# Shaping an antibody interface on a DUF2087 protein

The surface this antibody Fv covers on its target, a DUF2087 domain-containing protein, combines a largely acidic strand and loop with helical patches of charged and hydrophobic side chains. All structures and binding outcomes here are computed, not measured.

Target sequence: MEDNKMTESEMKFRDATIRNFFDKEGRLKSIPGQKKKKLVLLEHLISKLNAENQYTEKEINAFIKQYHDDFCTIRREFIVQGFMDREDNMYRINGREMWTKWEELK

Starting binder: VH: EVQLVESGGGLVQPGGSLRLSCATSGYVSKNSRIHWMRQAPGKGLEWVAGIRLGDGRKSHNQRFMDRFTISVDKSTSTAYMQMNSLRAEDTAVYYCARSVYTAEDYYLKGFDVWGQGTLVTVSS VL: DIQMTQSPSSLSASVGDRVTITCRASQDIDDELNWYQQKPGKAPKLLIYYTSKLQSGVPSRFSGSGSGTDYTLTISSLQPEDFATYYCQQNFLSPRTFGQGTKVEIK

HC and LC mark the binder's heavy and light chains, each numbered sequentially. Residues without either label belong to the target.

## 1. HC G56S/A103E and LC F92L

Carrying HC G56S/A103E and LC F92L, the binder is predicted to roughly match the starting design, which remains the running best. HC position 56 still makes no steady contact, while HC E103 adds a backbone hydrogen bond to target R76. LC L92 rests against target N89 as phenylalanine did, suggesting that the ring is dispensable.

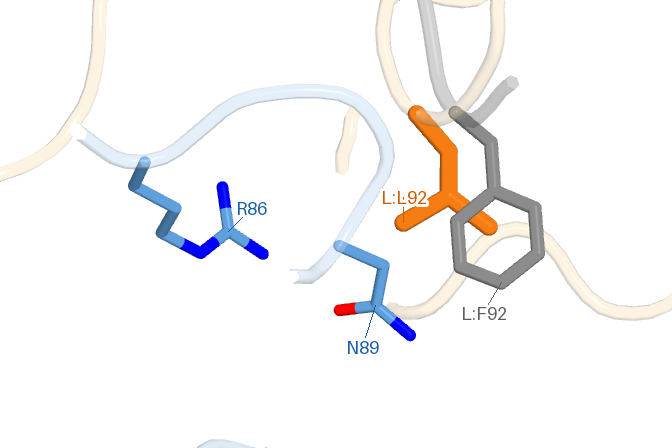
LC F92L near target R86 and N89, with the old side chain gray, the new one orange and target residues blue. Throughout, dashed lines are the polar contacts of just the one model drawn; a bond that most other predictions lack is treated as absent in the text.

## 2. HC R52H/R57Q/L108Y

Binding-wise, the HC R52H/R57Q/L108Y variant is predicted to be severely impaired. Before the edits, HC R52 pairs with target D85, HC R57 pairs with D85 and E87, and HC L108 touches E87. Removing positive charge from this acidic patch may hurt, but the variant cannot be placed reliably, so its contacts are unknown.

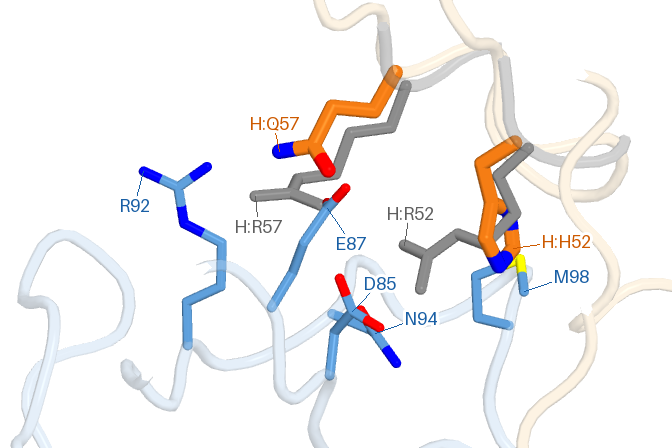
HC R52H/R57Q laid onto the earlier pose, near target D85, E87 and R92.

## 3. HC G54K/R57S and LC R96Q

Here is the call for HC G54K/R57S with LC R96Q: predicted binding is sharply down. HC S57 loses the salt bridges to target D85 and E87, and LC Q96 those to E87 and D88. HC K54 packs against target M98, apparently without compensating.

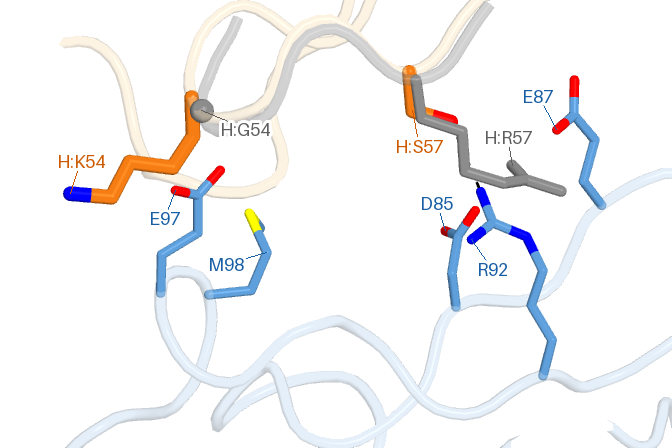
HC G54K/R57S near target D85, E87 and M98.

## 4. HC R52N/Y101F/Y106E

With HC R52N/Y101F/Y106E applied, binding is expected to be greatly reduced. HC N52 loses the salt bridge to target D85, and HC F101, lacking a hydroxyl, loses hydrogen bonds to D85 and the R86 backbone. These losses may outweigh the new salt bridge from HC E106 to target R75.

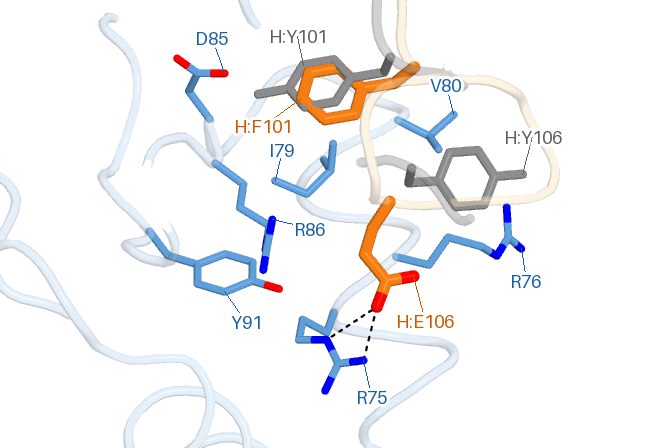
HC Y101F/Y106E near target R75, I79, D85 and R86.

## 5. HC Y106D/Y107R and LC F92L

Judged against the running best, HC Y106D/Y107R with LC F92L confers improved predicted binding, and these edits are carried forward. HC D106 trades tyrosine's packing on target R76 and V80 for a salt bridge to R75 and a hydrogen bond to Y91. HC R107 pairs with target E57 despite lying near the positive R86, and LC L92 keeps its N89 contact. Better charge matching is the likely benefit.

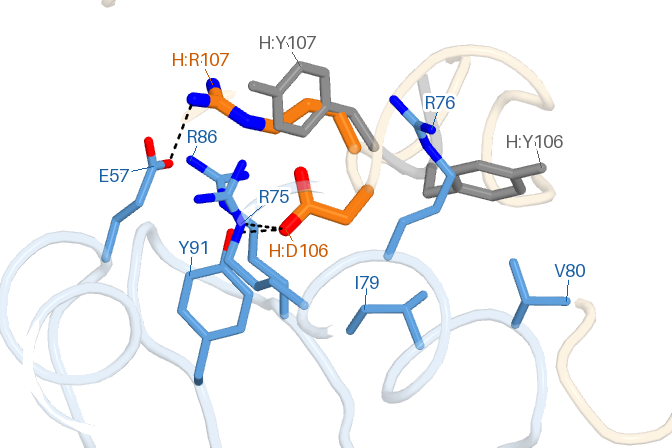
HC Y106D/Y107R near target E57, R75, R86 and Y91.

## 6. HC D106W and LC L92N/S94Y

Carrying HC D106W and LC L92N/S94Y, the binder forms a weaker modelled interaction than the running best. HC W106 lies against target R76, I79 and V80 but gives up the polar bonds to R75 and Y91, and HC R107 loses E57. New hydrogen bonds from LC N92 to target N89 and LC Y94 to E87 seem insufficient to compensate.

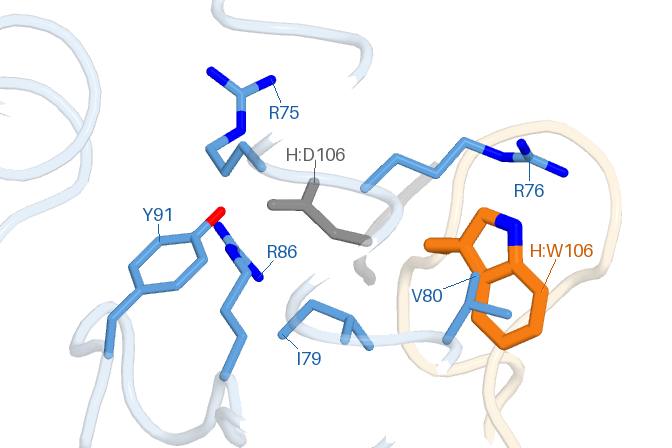
HC D106W near target R75, R76, I79 and V80.

## 7. HC G54D and LC L92F/L93I

Binding-wise, the variant with HC G54D and LC L92F/L93I is predicted to be badly impaired. The LC positions keep their packing on target N89 and D88, and HC D54 packs against M98, which glycine only grazed. These contacts explain little, although the loop may need glycine's backbone freedom.

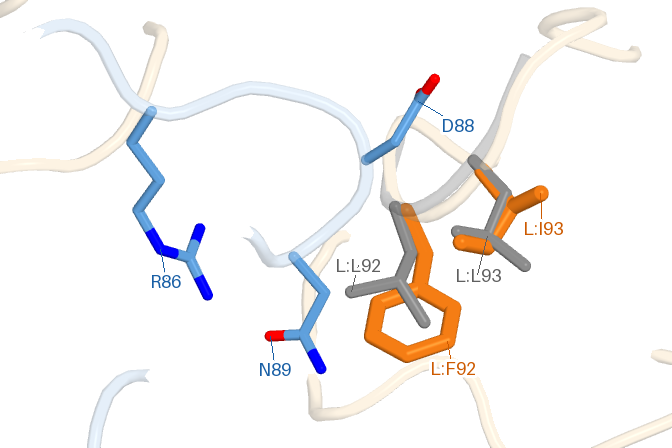
LC L92F/L93I near target R86, D88 and N89.

## 8. HC T102S/D105I and LC D30G

Here is the call for HC T102S/D105I with LC D30G: computed binding is up, making this the running best. None of the new residues steadily touches the target, so the effect is probably indirect. HC D106 gains a salt bridge to target R76, and HC A103 packs against the same arginine. HC Y101 exchanges its hydrogen bonds for packing on target V80.

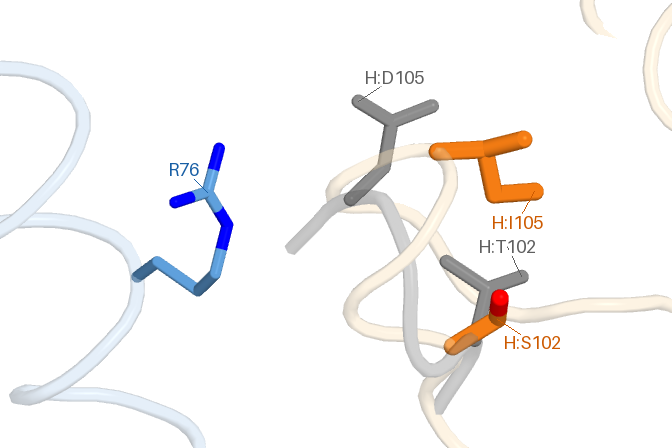
HC T102S/D105I near target R76.

## 9. HC G54S/Y101Q and LC L93P

With HC G54S/Y101Q and LC L93P applied, predicted binding falls steeply. HC Q101 keeps target I79 but loses V80, suggesting that a polar chain covers this hydrophobic patch less well than a ring. LC P93 largely withdraws from target D88, while HC S54 settles against M98.

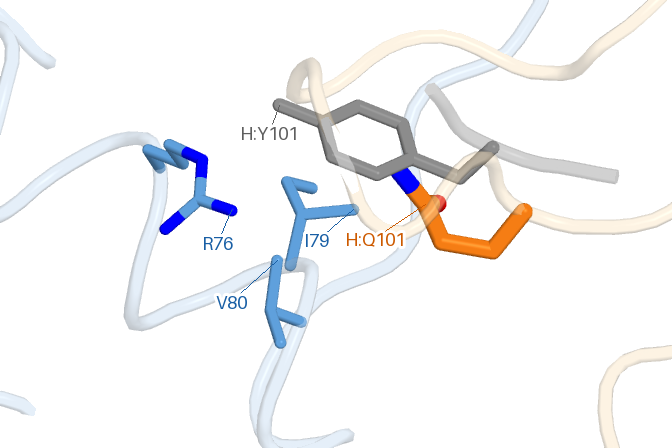
HC Y101Q near target R76, I79 and V80.

## 10. HC N31S/L108E and LC E32Y

Judged against the running best, HC N31S/L108E with LC E32Y confers diminished predicted binding. The HC positions had only glancing contacts to lose, but LC Y32 drops the salt bridge to target R86. The pairings of HC R33 with target E87 and HC R107 with E57 also vanish, so the cost may be spread widely.

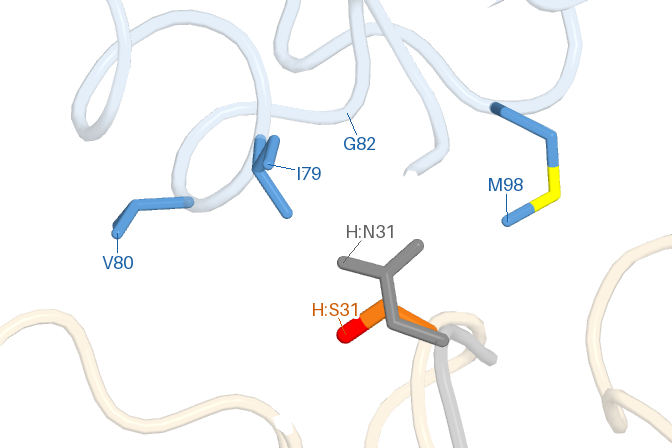
HC N31S near target I79, V80, G82 and M98.

## 11. HC N31Q/R33Y/R107K

Carrying HC N31Q/R33Y/R107K, the binder is expected to hold the target far more weakly. HC Y33 replaces salt bridges to target D85 and E87 with a hydrogen bond to D85. HC K107 stays positive yet loses target E57, perhaps for want of arginine's reach. A hydrogen bond from HC Q31 to the target V80 backbone does not rescue the variant.

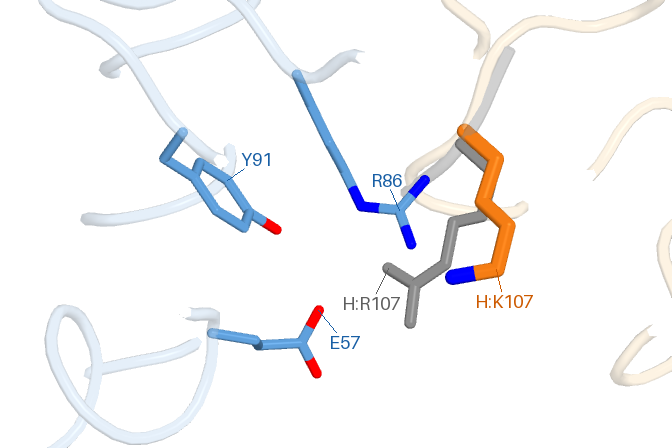
HC R107K near target E57, R86 and Y91.

## 12. HC R33I/R107N/L108F

Binding-wise, the HC R33I/R107N/L108F variant is modelled as heavily impaired. HC I33 loses target D85 and E87, HC N107 loses E57, and HC F108 only brushes D85 and R86. Leaving those acids without their arginine partners is the likely cost.

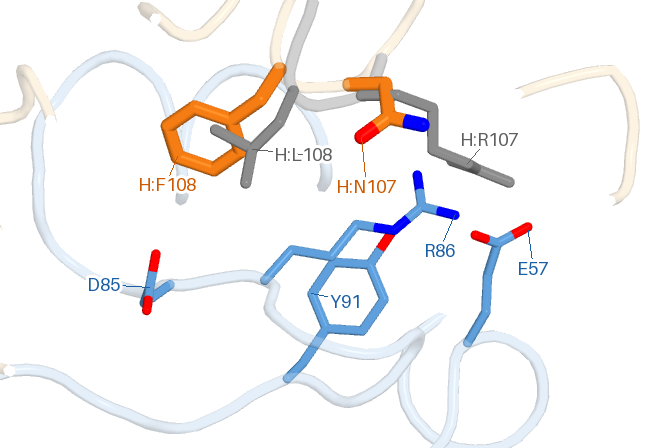
HC R107N/L108F near target E57, D85 and R86.

## 13. HC R52K/Y101R and LC E32L

Here is the call for HC R52K/Y101R with LC E32L: predicted binding is far lower. The binder adopts a different pose, in which HC K52 leaves target D85, HC R101 leaves I79 and V80, and LC L32 leaves R86. A charge may suit the hydrophobic patch poorly, but the rearrangement obscures individual effects.

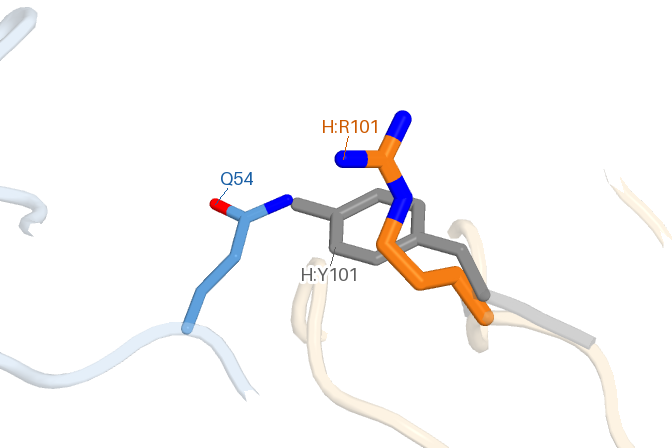
HC Y101R near target Q54, with the old binder laid onto the new pose.

## 14. HC R57G/S59G and LC L93I

With HC R57G/S59G and LC L93I applied, binding is expected to be reduced. HC G57 cannot pack against target R92 as arginine did, and HC G59 lacks serine's hydrogen bond to E87. LC I93 still meets target D88, which points tentatively to the glycines.

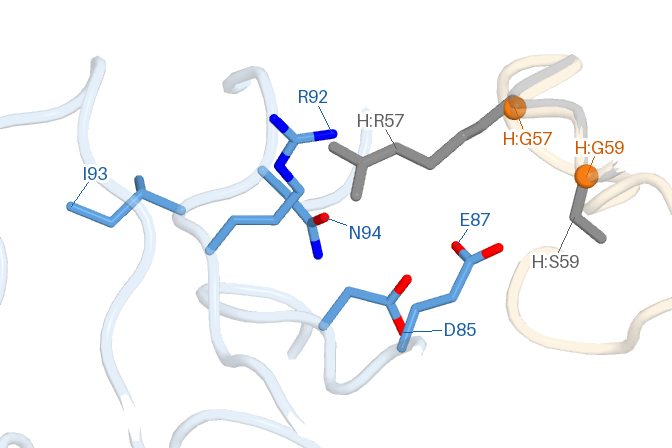
HC R57G/S59G near target D85, E87 and R92.

## 15. HC N31F/S59R/L108E

Judged against the running best, HC N31F/S59R/L108E confers improved computed binding and is carried forward. HC F31 packs against target G82 and M98, which asparagine only skimmed. HC R59 replaces a hydrogen bond to target E87 with salt bridges to E87 and D88, despite the nearby R92. Both changes plausibly help, whereas HC E108 has no lasting contact.

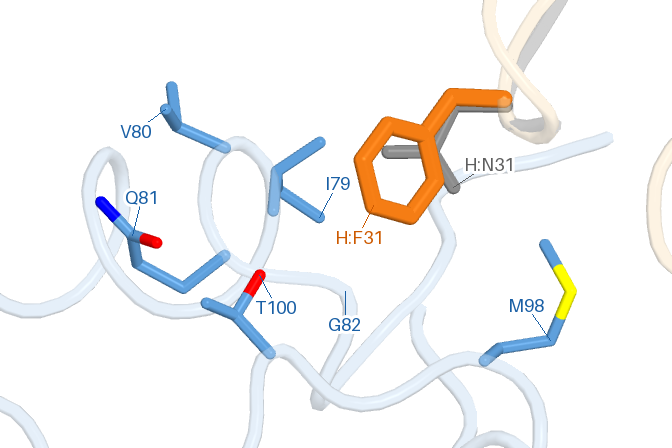
HC N31F near target V80, G82 and M98.

## 16. HC R33Y/D55N and LC S94K

Carrying HC R33Y/D55N and LC S94K, the binder forms a weaker predicted interaction than the running best. HC N55 removes a negative charge near target E97, and LC K94 gains a salt bridge to D88. However, HC Y33 forfeits the salt bridges to target D85 and E87, and HC R59 loses D88, which probably costs more.

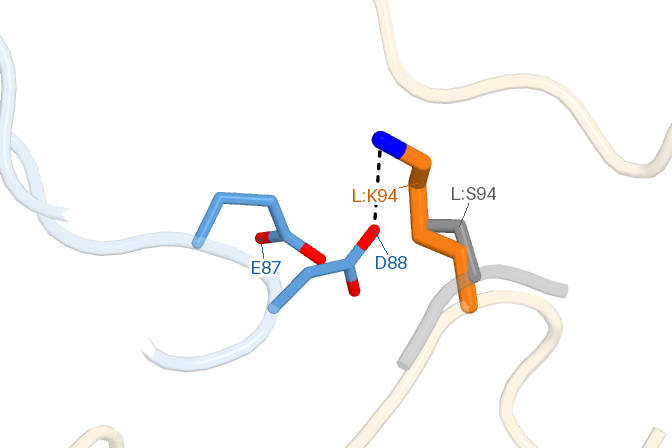
LC S94K near target E87 and D88.

## 17. HC F31Q/R33K and LC R96D

Binding-wise, the variant with HC F31Q/R33K and LC R96D is predicted to be essentially unchanged, and it is not retained. HC Q31 swaps ring packing for a hydrogen bond to the target V80 backbone, and HC K33 preserves the D85 salt bridge. LC D96 loses target D88, suggesting that this pairing is dispensable here.

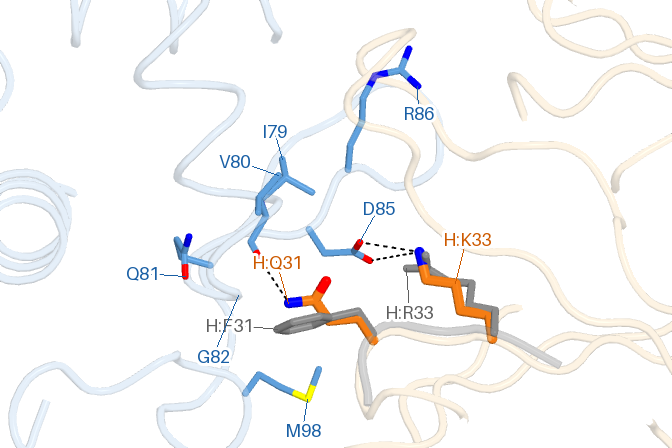
HC F31Q/R33K near target V80, G82, D85 and M98.

## 18. HC F31Y/R52L and LC E32Q

Here is the call for HC F31Y/R52L with LC E32Q: predicted binding is about flat, so the running best stands. HC L52 keeps packing on target D85 and M98 but loses the polar bonds to D85 and N94, and LC Q32 loses the R86 salt bridge. HC Y31 adds a hydrogen bond to the target M98 backbone, possibly offsetting these losses.

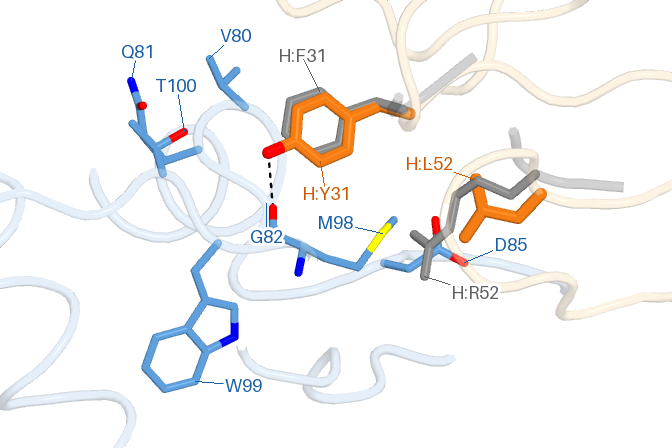
HC F31Y/R52L near target G82, D85 and M98.

## What the target favors

The overall best is variant 15, predicted to bind far better than the start. It carries HC N31F/S59R/T102S/D105I/Y106D/Y107R/L108E and LC D30G/F92L.

Final binder: VH: EVQLVESGGGLVQPGGSLRLSCATSGYVSKFSRIHWMRQAPGKGLEWVAGIRLGDGRKRHNQRFMDRFTISVDKSTSTAYMQMNSLRAEDTAVYYCARSVYSAEIDREKGFDVWGQGTLVTVSS VL: DIQMTQSPSSLSASVGDRVTITCRASQDIGDELNWYQQKPGKAPKLLIYYTSKLQSGVPSRFSGSGSGTDYTLTISSLQPEDFATYYCQQNLLSPRTFGQGTKVEIK

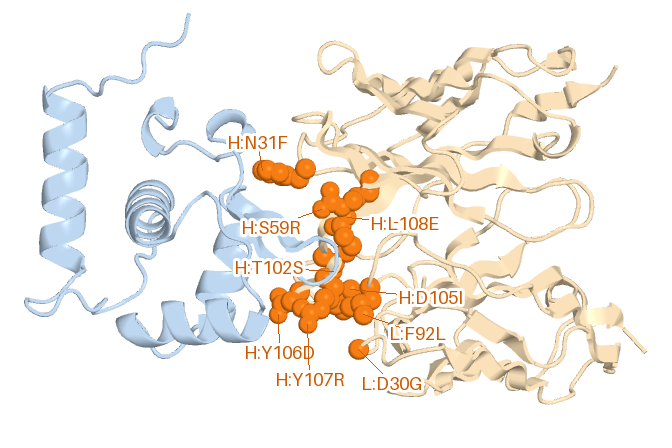
The final complex, with the target pale blue, the binder pale orange and side chains that differ from the start as orange spheres.

Because the edits come in groups, preferences at single positions are inferences. The predictions favor matching charge patch by patch: positive side chains at HC 33 and HC 59 for target D85, E87 and D88, aspartate at HC 106 for R75 and R76, and arginine at HC 107 for E57. They also favor HC Y101 over target I79 and V80, and a ring at HC 31 against G82 and M98, though glutamine can serve there. HC R52, LC E32 and LC R96 each appear replaceable in some combinations.

The predictions disfavor variants that remove the charge at HC 33, replace HC G54 or HC Y101, shorten HC R57 or HC R107, or enlarge LC S94. They give little reward for a new contact that arrives at the expense of the central charge pairs.